Q: What is the target, and where does the binder sit?

A: It is a CRM domain-containing protein from the TACK group of archaea. A helical minibinder of 75 residues lies across several of its helices and their neighbouring loops. All structures and binding changes here are computed predictions, not lab measurements.

Q: The target sequence is: MDKKLRKLKEMVQQRSADVIIGKKGVYEGIINEIKRRLEQKGIIKVKLLKSCIAVEGKDRKELAKYIAQLVNAQLLDIRGRTFVLYKPKEKIRSKHRSKENKFFM

The starting binder is: DEEIVTPASLAAFIRHRLGDFRLIREAYQEQVRAGKASREVRRQYVQLFIDHVRNFLRLLRRKLRLFRRHRRRAQ

Co-folded model of the target and the binder:
């Protein structure tokens, strides 16, 4: 792991979670929120309440890996019921360039 | 705390688990739209789907076992 990324990860681990998942478990709304936060910040901390684990029937490590796959992000760390997701900010597509569209399209 | 299995909670469980398949499909479709759905990526999502089916069946068996146990105690 890159030194800069390791430092950023440790800073994120020291602050409150960006997303908390509770009794509704893993659903479309919370996945969309995680994606939005990753697009904005590149790296976030997610906390799994005990109720989330119960509803999903997966342990904390299984849930972290599952969520990382659902949002197409790298899982950097798992600590207790928290985990850190990373998605490089340089993944912004050039689609806005192609959507500067001439009227003809 | 002891889980109570009712017809309503069972229906909600099934609905939630069906939604999980939609989440998995959408995650794969994102990779397709990004032009990143290589053979290896497709294989990973197939495995994720299979893993989810296994988890669903395991949880369903647990709920049915609890439902039967509670019926016996209520007698």
């Amino acid at each position: 792991m890159d030194k800069k990324l390791r430092k950023l990860k440790e800073m994120v681990q020291q602050r409150s979670a960006d997303v908390i998942i509770g009794k509704k478990g893993v659903y479309e709304g919370i996945i969309n929120e995680i994606k939005r936060r990753l697009e904005q910040k590149g790296i976030i901390k997610v906390k799994l309440l005990k109720s989330c684990i119960a509803v999903e029937g997966k342990d904390r490590k299984e849930l972290a890996k599952y969520i990382a796959q659902l949002v197409n992000a790298q899982l950097l760390d798992i600590r207790g019921r928290t985990f850190v997701l990373y998605k490089p900010k340089e993944k912004i597509r050039s689609k806005h360039r192609s959507k500067e569209n001439k009227f003809f399209m | 705390d002891e889980e109570i299995v009712t017809p309503a909670s069972l229906a909600a469980f099934i609905r939630h688990r069906l939604g999980d398949f939609r989440l998995i499909r959408e995650a794969y479709q994102e990779q397709v739209r990004a032009g990143k759905a290589s053979r290896e990526v497709r294989r990973q999502y197939v495995q994720l789907f299979i893993d989810h089916v296994r988890n669903f069946l395991r949880l369903l068996r647990r709920k049915l076992r609890l439902f039967r146990r509670h019926r016996r105690r209520a007698q």

Is L48->I + L59->F likely to strengthen binding? Binder L48 rests against target Y66 and Q69, and L59 against target G57.

A: No, it probably weakens it greatly. In the second helix, F59 still meets G57, but I48 keeps only Q69. Branching nearer the backbone may cost it the reach to Y66, though either mutation could be responsible.

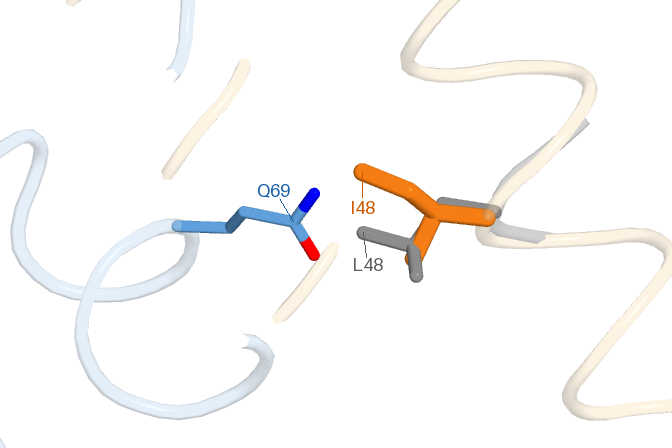
L48->I near target Q69, with the old binder overlaid on the new pose; old side chains are gray, new ones orange and target residues blue. Throughout, dashed lines are the polar contacts of just the one model drawn; some don't hold up in repeat predictions, and the text doesn't count them.

Q: Explain what L23->M + Q31->S does to binding. In the binder's first helix, L23 nestles among target V26, Y27, E28, I31 and L70, while Q31 lies against target N72 and hydrogen-bonds to it.

A: It is predicted to impair binding severely. M23 keeps all those neighbours, whereas S31 keeps the hydrogen bond but loses the packing. Serine may be too small here.

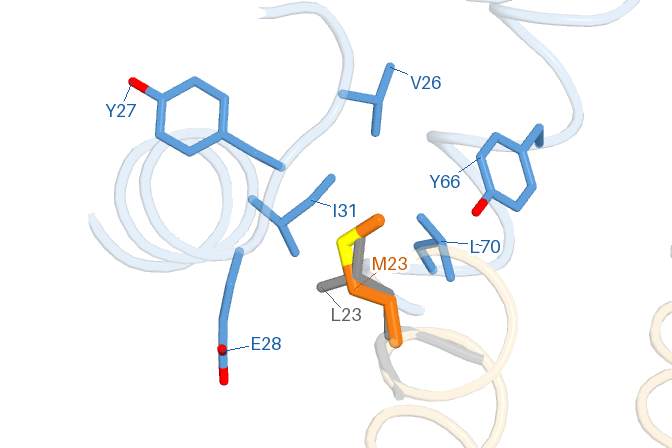
L23->M among target V26, Y27, E28, I31, Y66 and L70.

Q: Does N55->Q + L59->M tend to improve or spoil binding? Binder N55 hydrogen-bonds to the backbone of target E56, and L59 touches G57.

A: It tends to improve it in the model, so this becomes the running best. Q55 bonds to target K58 and the G57 backbone, while M59 only grazes the target. Binder H52 gains a bond to K58, and binder R58 loses one to G57. The rearranged bonds may help, but the mutations' shares are unclear.

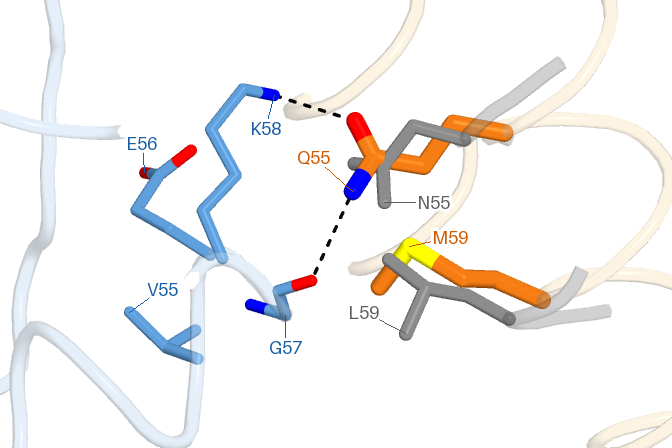
N55->Q + L59->M beside target V55, E56, G57 and K58.

Q: What's E30->Q + Q55->S likely to do? Binder E30 forms a salt bridge with target K35 and a hydrogen bond with N72, and Q55 holds G57 and K58.

A: Likely diminish binding. Q30 retains only an uncharged hydrogen bond to K35, and S55 hardly reaches K58. Lost charge and lost reach could both matter.

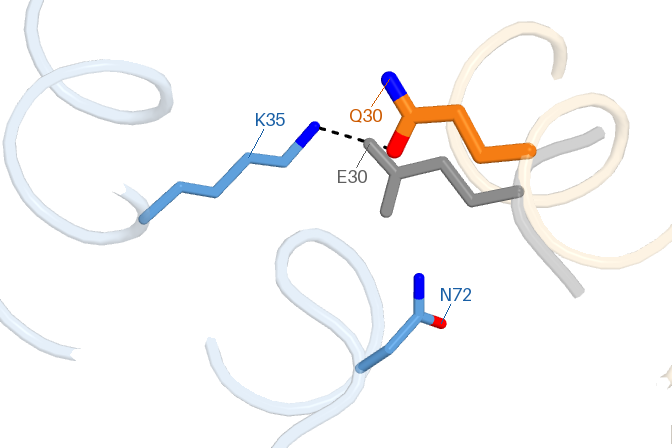
E30->Q near target K35 and N72.

Q: Tell me whether D20->F + Y45->F gains or loses affinity. Binder D20 sits near the like charge of target E56, and Y45 hydrogen-bonds to N72 and the Q69 backbone.

A: It loses predicted affinity. F20 settles against target V26 and Y66, but binder L23 comes away from V26, Y27 and L70. F45, lacking a hydroxyl, merely leans on Q69. The bulky ring at 20 may be displacing L23.

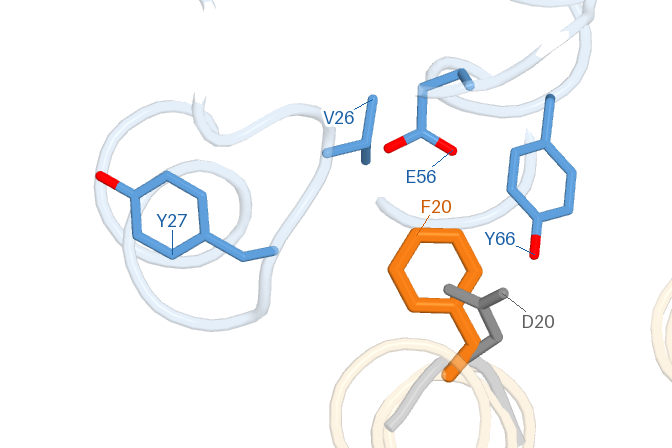
D20->F near target V26, Y27, E56 and Y66, with the old binder overlaid on the new pose.

Q: Does I24->F + Q55->P cost us anything? Binder I24 touches target Y66, and Q55 bonds to G57 and K58.

A: Yes, much of the predicted binding is lost. F24 reaches both Y66 and L70, but P55 makes no lasting contact. Proline removes the side-chain amide and probably distorts the second helix.

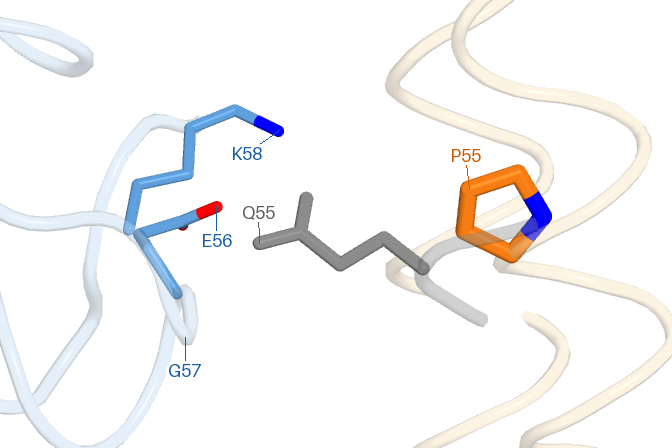
Q55->P beside target E56, G57 and K58.

Q: Is I24->M + A27->S + E30->Y likely to strengthen binding? Binder I24 touches Y66, A27 sits against target L70 with its backbone bonded to N72, and E30 pairs with K35.

A: No, it probably weakens it greatly. The model finds no reliable placement for this mutant, so its contacts cannot be read. Losing the acid and putting a hydroxyl against leucine are both plausible causes.

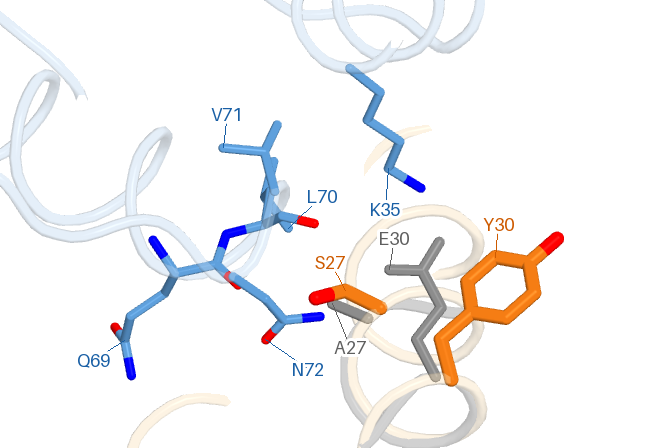
A27->S + E30->Y overlaid on the earlier pose, near target K35, Q69, L70, V71 and N72.

Q: Explain what R17->K + E40->K + H52->N does. Binder R17 pairs with target E56 and bonds to the V55 backbone, E40 has no stable contact, and H52 touches Y66 and bonds to K58.

A: It leaves predicted binding about unchanged, and is not kept. K17 preserves the salt bridge, though near positive K58, N52 still bonds to K58, and K40 stays clear. The main polar links survive, which may explain the tolerance.

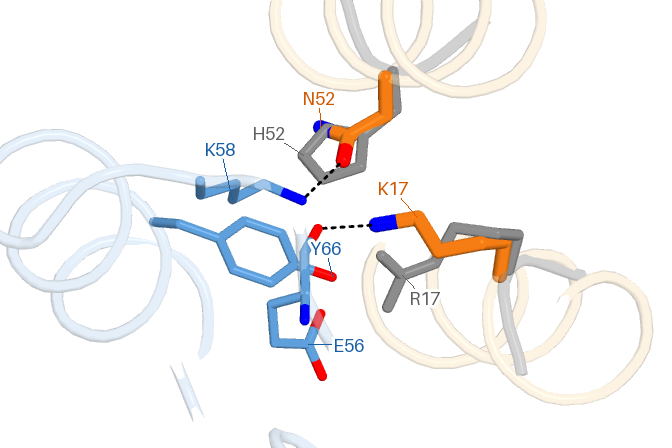
R17->K + H52->N near target E56, K58 and Y66, with the old binder overlaid on the new pose.

Q: Does H52->N + Q55->N tend to improve or spoil binding? Both binder residues bond to K58; H52 also touches Y66, and Q55 the G57 backbone.

A: It tends to improve it in the model, giving a new running best. N55 regains its bond to the E56 backbone, M59 settles against E56, and N52 only brushes the target. Smaller side chains may let this helix sit more snugly.

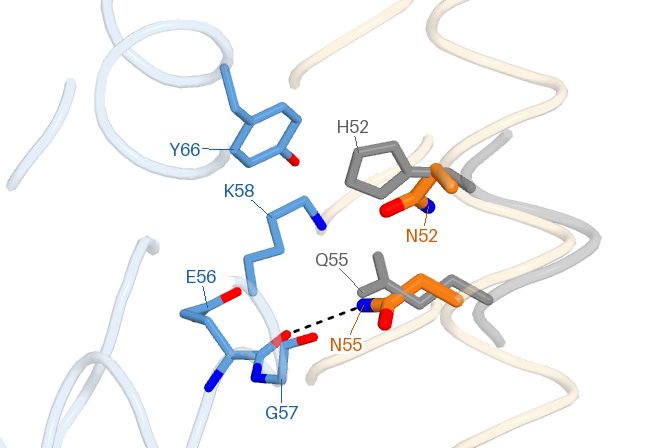
H52->N + Q55->N near target E56, G57, K58 and Y66.

Q: What's Q31->E + M59->E likely to do? Binder Q31 holds N72, and M59 lies against E56 and G57.

A: Likely diminish binding sharply, with no dependable bound arrangement predicted. An acid at 59 could repel target E56, and Q31->E removes a hydrogen-bond donor beside N72.

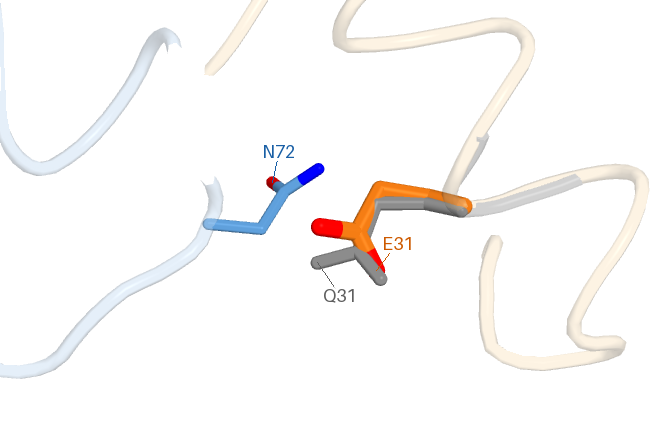
Q31->E overlaid on the earlier pose, beside target N72.

Q: Tell me whether R17->K + D20->G + E30->D gains or loses affinity. Binder R17 pairs with E56, D20 is near that same acid, and E30 engages K35 and N72.

A: It gains predicted affinity and becomes the running best. K17 and D30 keep their salt bridges, though D30 drops N72, and G20 just skims Y66. Binder I24 now reaches L70 and N55 adds a bond to G57, while L23 loses I31. Relieving repulsion with E56 may help, but no mutant tests that alone.

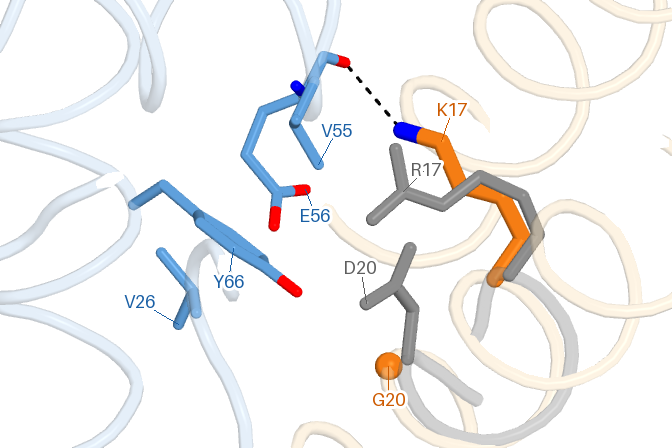
R17->K + D20->G near target V26, V55, E56 and Y66.

Q: Does L23->M + Q44->I cost us anything? Binder L23 touches V26, Y27, E28 and L70, and Q44 grazes Q69.

A: No cost; predicted binding holds, and the running best stays. M23 adds I31 and I44 remains marginal, while I24 loses L70 and A27 its bond to N72. Methionine seems tolerated, casting more suspicion on Q31->S earlier.

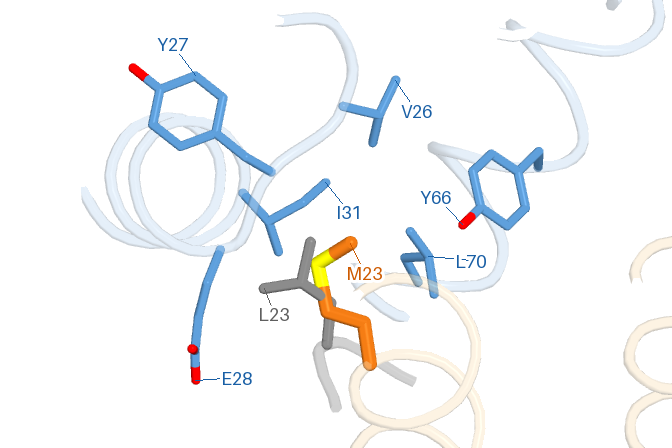
L23->M among target V26, Y27, E28, I31, Y66 and L70.

Q: Is E26->R + K36->E + Y45->H likely to strengthen binding? Binder E26 is near target E28, K36 in the loop pairs with target E90, and Y45 bonds to Q69 and N72.

A: No, probably neutral, so it is not carried forward. R26 forms a salt bridge with E28, while E36 and H45 lose their contacts. The gain may offset the losses, or these contacts may matter little.

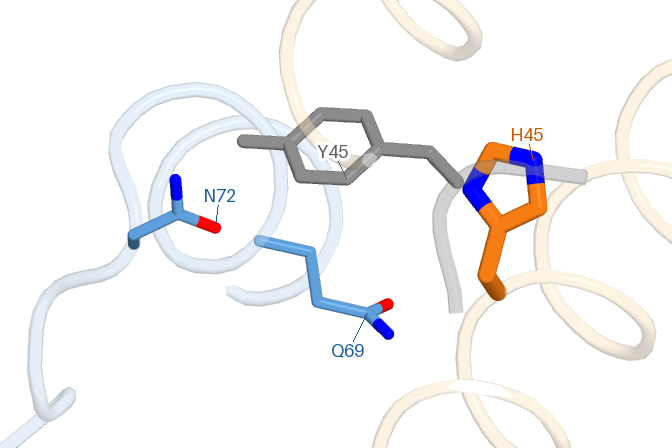
Y45->H near target Q69 and N72.

Q: Explain what E26->V + A27->M does. Binder E26 faces the like charge of E28, and A27 sits against L70 and bonds to N72.

A: It is expected to impair binding. V26 scarcely meets E28. M27 touches I31 and L70, but its bond to N72 goes, as do Y45's bond to N72 and I24's contact with L70. The longer side chain may wedge the surfaces apart.

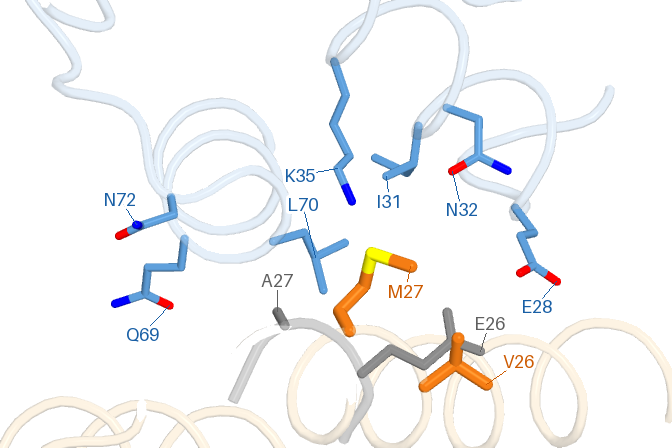
E26->V + A27->M near target E28, I31, N32, K35, Q69, L70 and N72.

Q: Does I24->L + E26->P tend to improve or spoil binding? Binder I24 rests on Y66 and L70, and E26 is near E28.

A: It tends to spoil it in the model. L24 only brushes those two residues, P26 has no lasting contact, and N55 loses its bond to E56. Looser packing or a proline kink in the first helix could explain it.

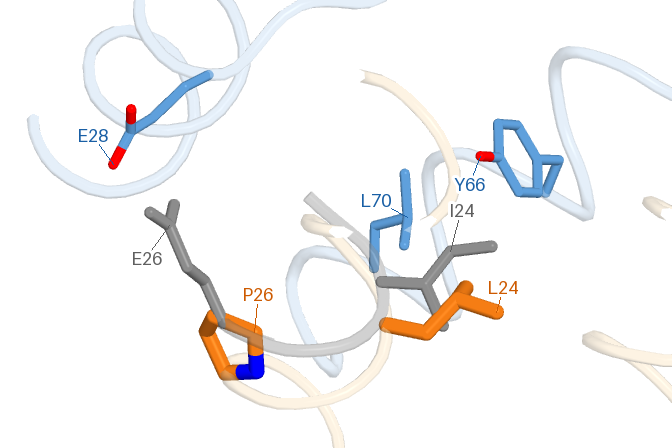
I24->L + E26->P near target E28, Y66 and L70.

Q: What's K17->L + L23->F likely to do? Binder K17 pairs with E56, and L23 touches V26, Y27, E28 and L70.

A: Likely diminish binding. L17 cannot form the salt bridge, and F23 trades V26 for I31. Contacts from I24, N55 and M59 also slip, so the missing charge and the extra bulk may both contribute.

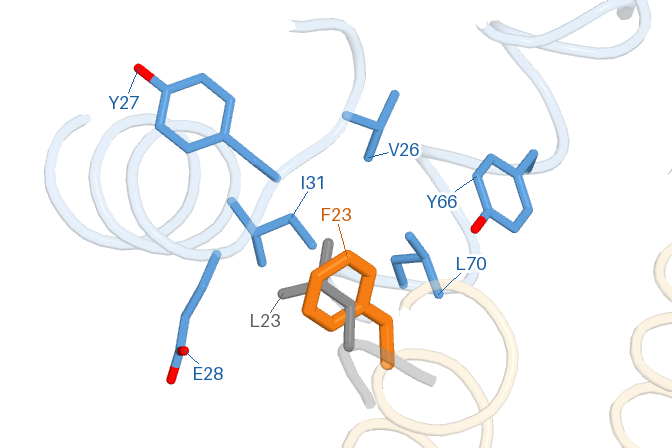
L23->F among target V26, Y27, E28, I31, Y66 and L70.

Q: Which design comes out best?

A: The one that differs from the start by R17->K + D20->G + E30->D + H52->N + L59->M. It is predicted to bind far better, with a confidently modelled interface.

Its sequence is: DEEIVTPASLAAFIRHKLGGFRLIREAYQDQVRAGKASREVRRQYVQLFIDNVRNFLRMLRRKLRLFRRHRRRAQ

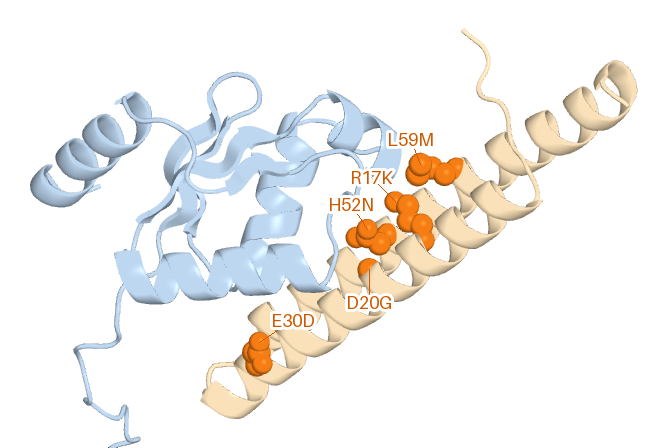
The final complex, with the target pale blue, the binder pale orange and side chains differing from the start as orange spheres.

Q: What does this target want from a binder?

A: The predictions favor a nonpolar centre against target V26, Y27, Y66 and L70: on the binder, leucine or methionine at 23, isoleucine at 24, a small alanine at 27 and leucine at 48. Around it they favor a positive residue at 17 for target E56, an acid at 30 for K35, glutamine at 31 for N72, and an amide at 55 with methionine at 59 along E56 and G57. The best design also has glycine at 20 and asparagine at 52.

They disfavor mutants with prolines in the helices, an added acid near E56, aromatic rings at 20, 23, 24 or 59, or serine at 31 or 55. Since mutations always come in groups, each single-position preference remains an inference.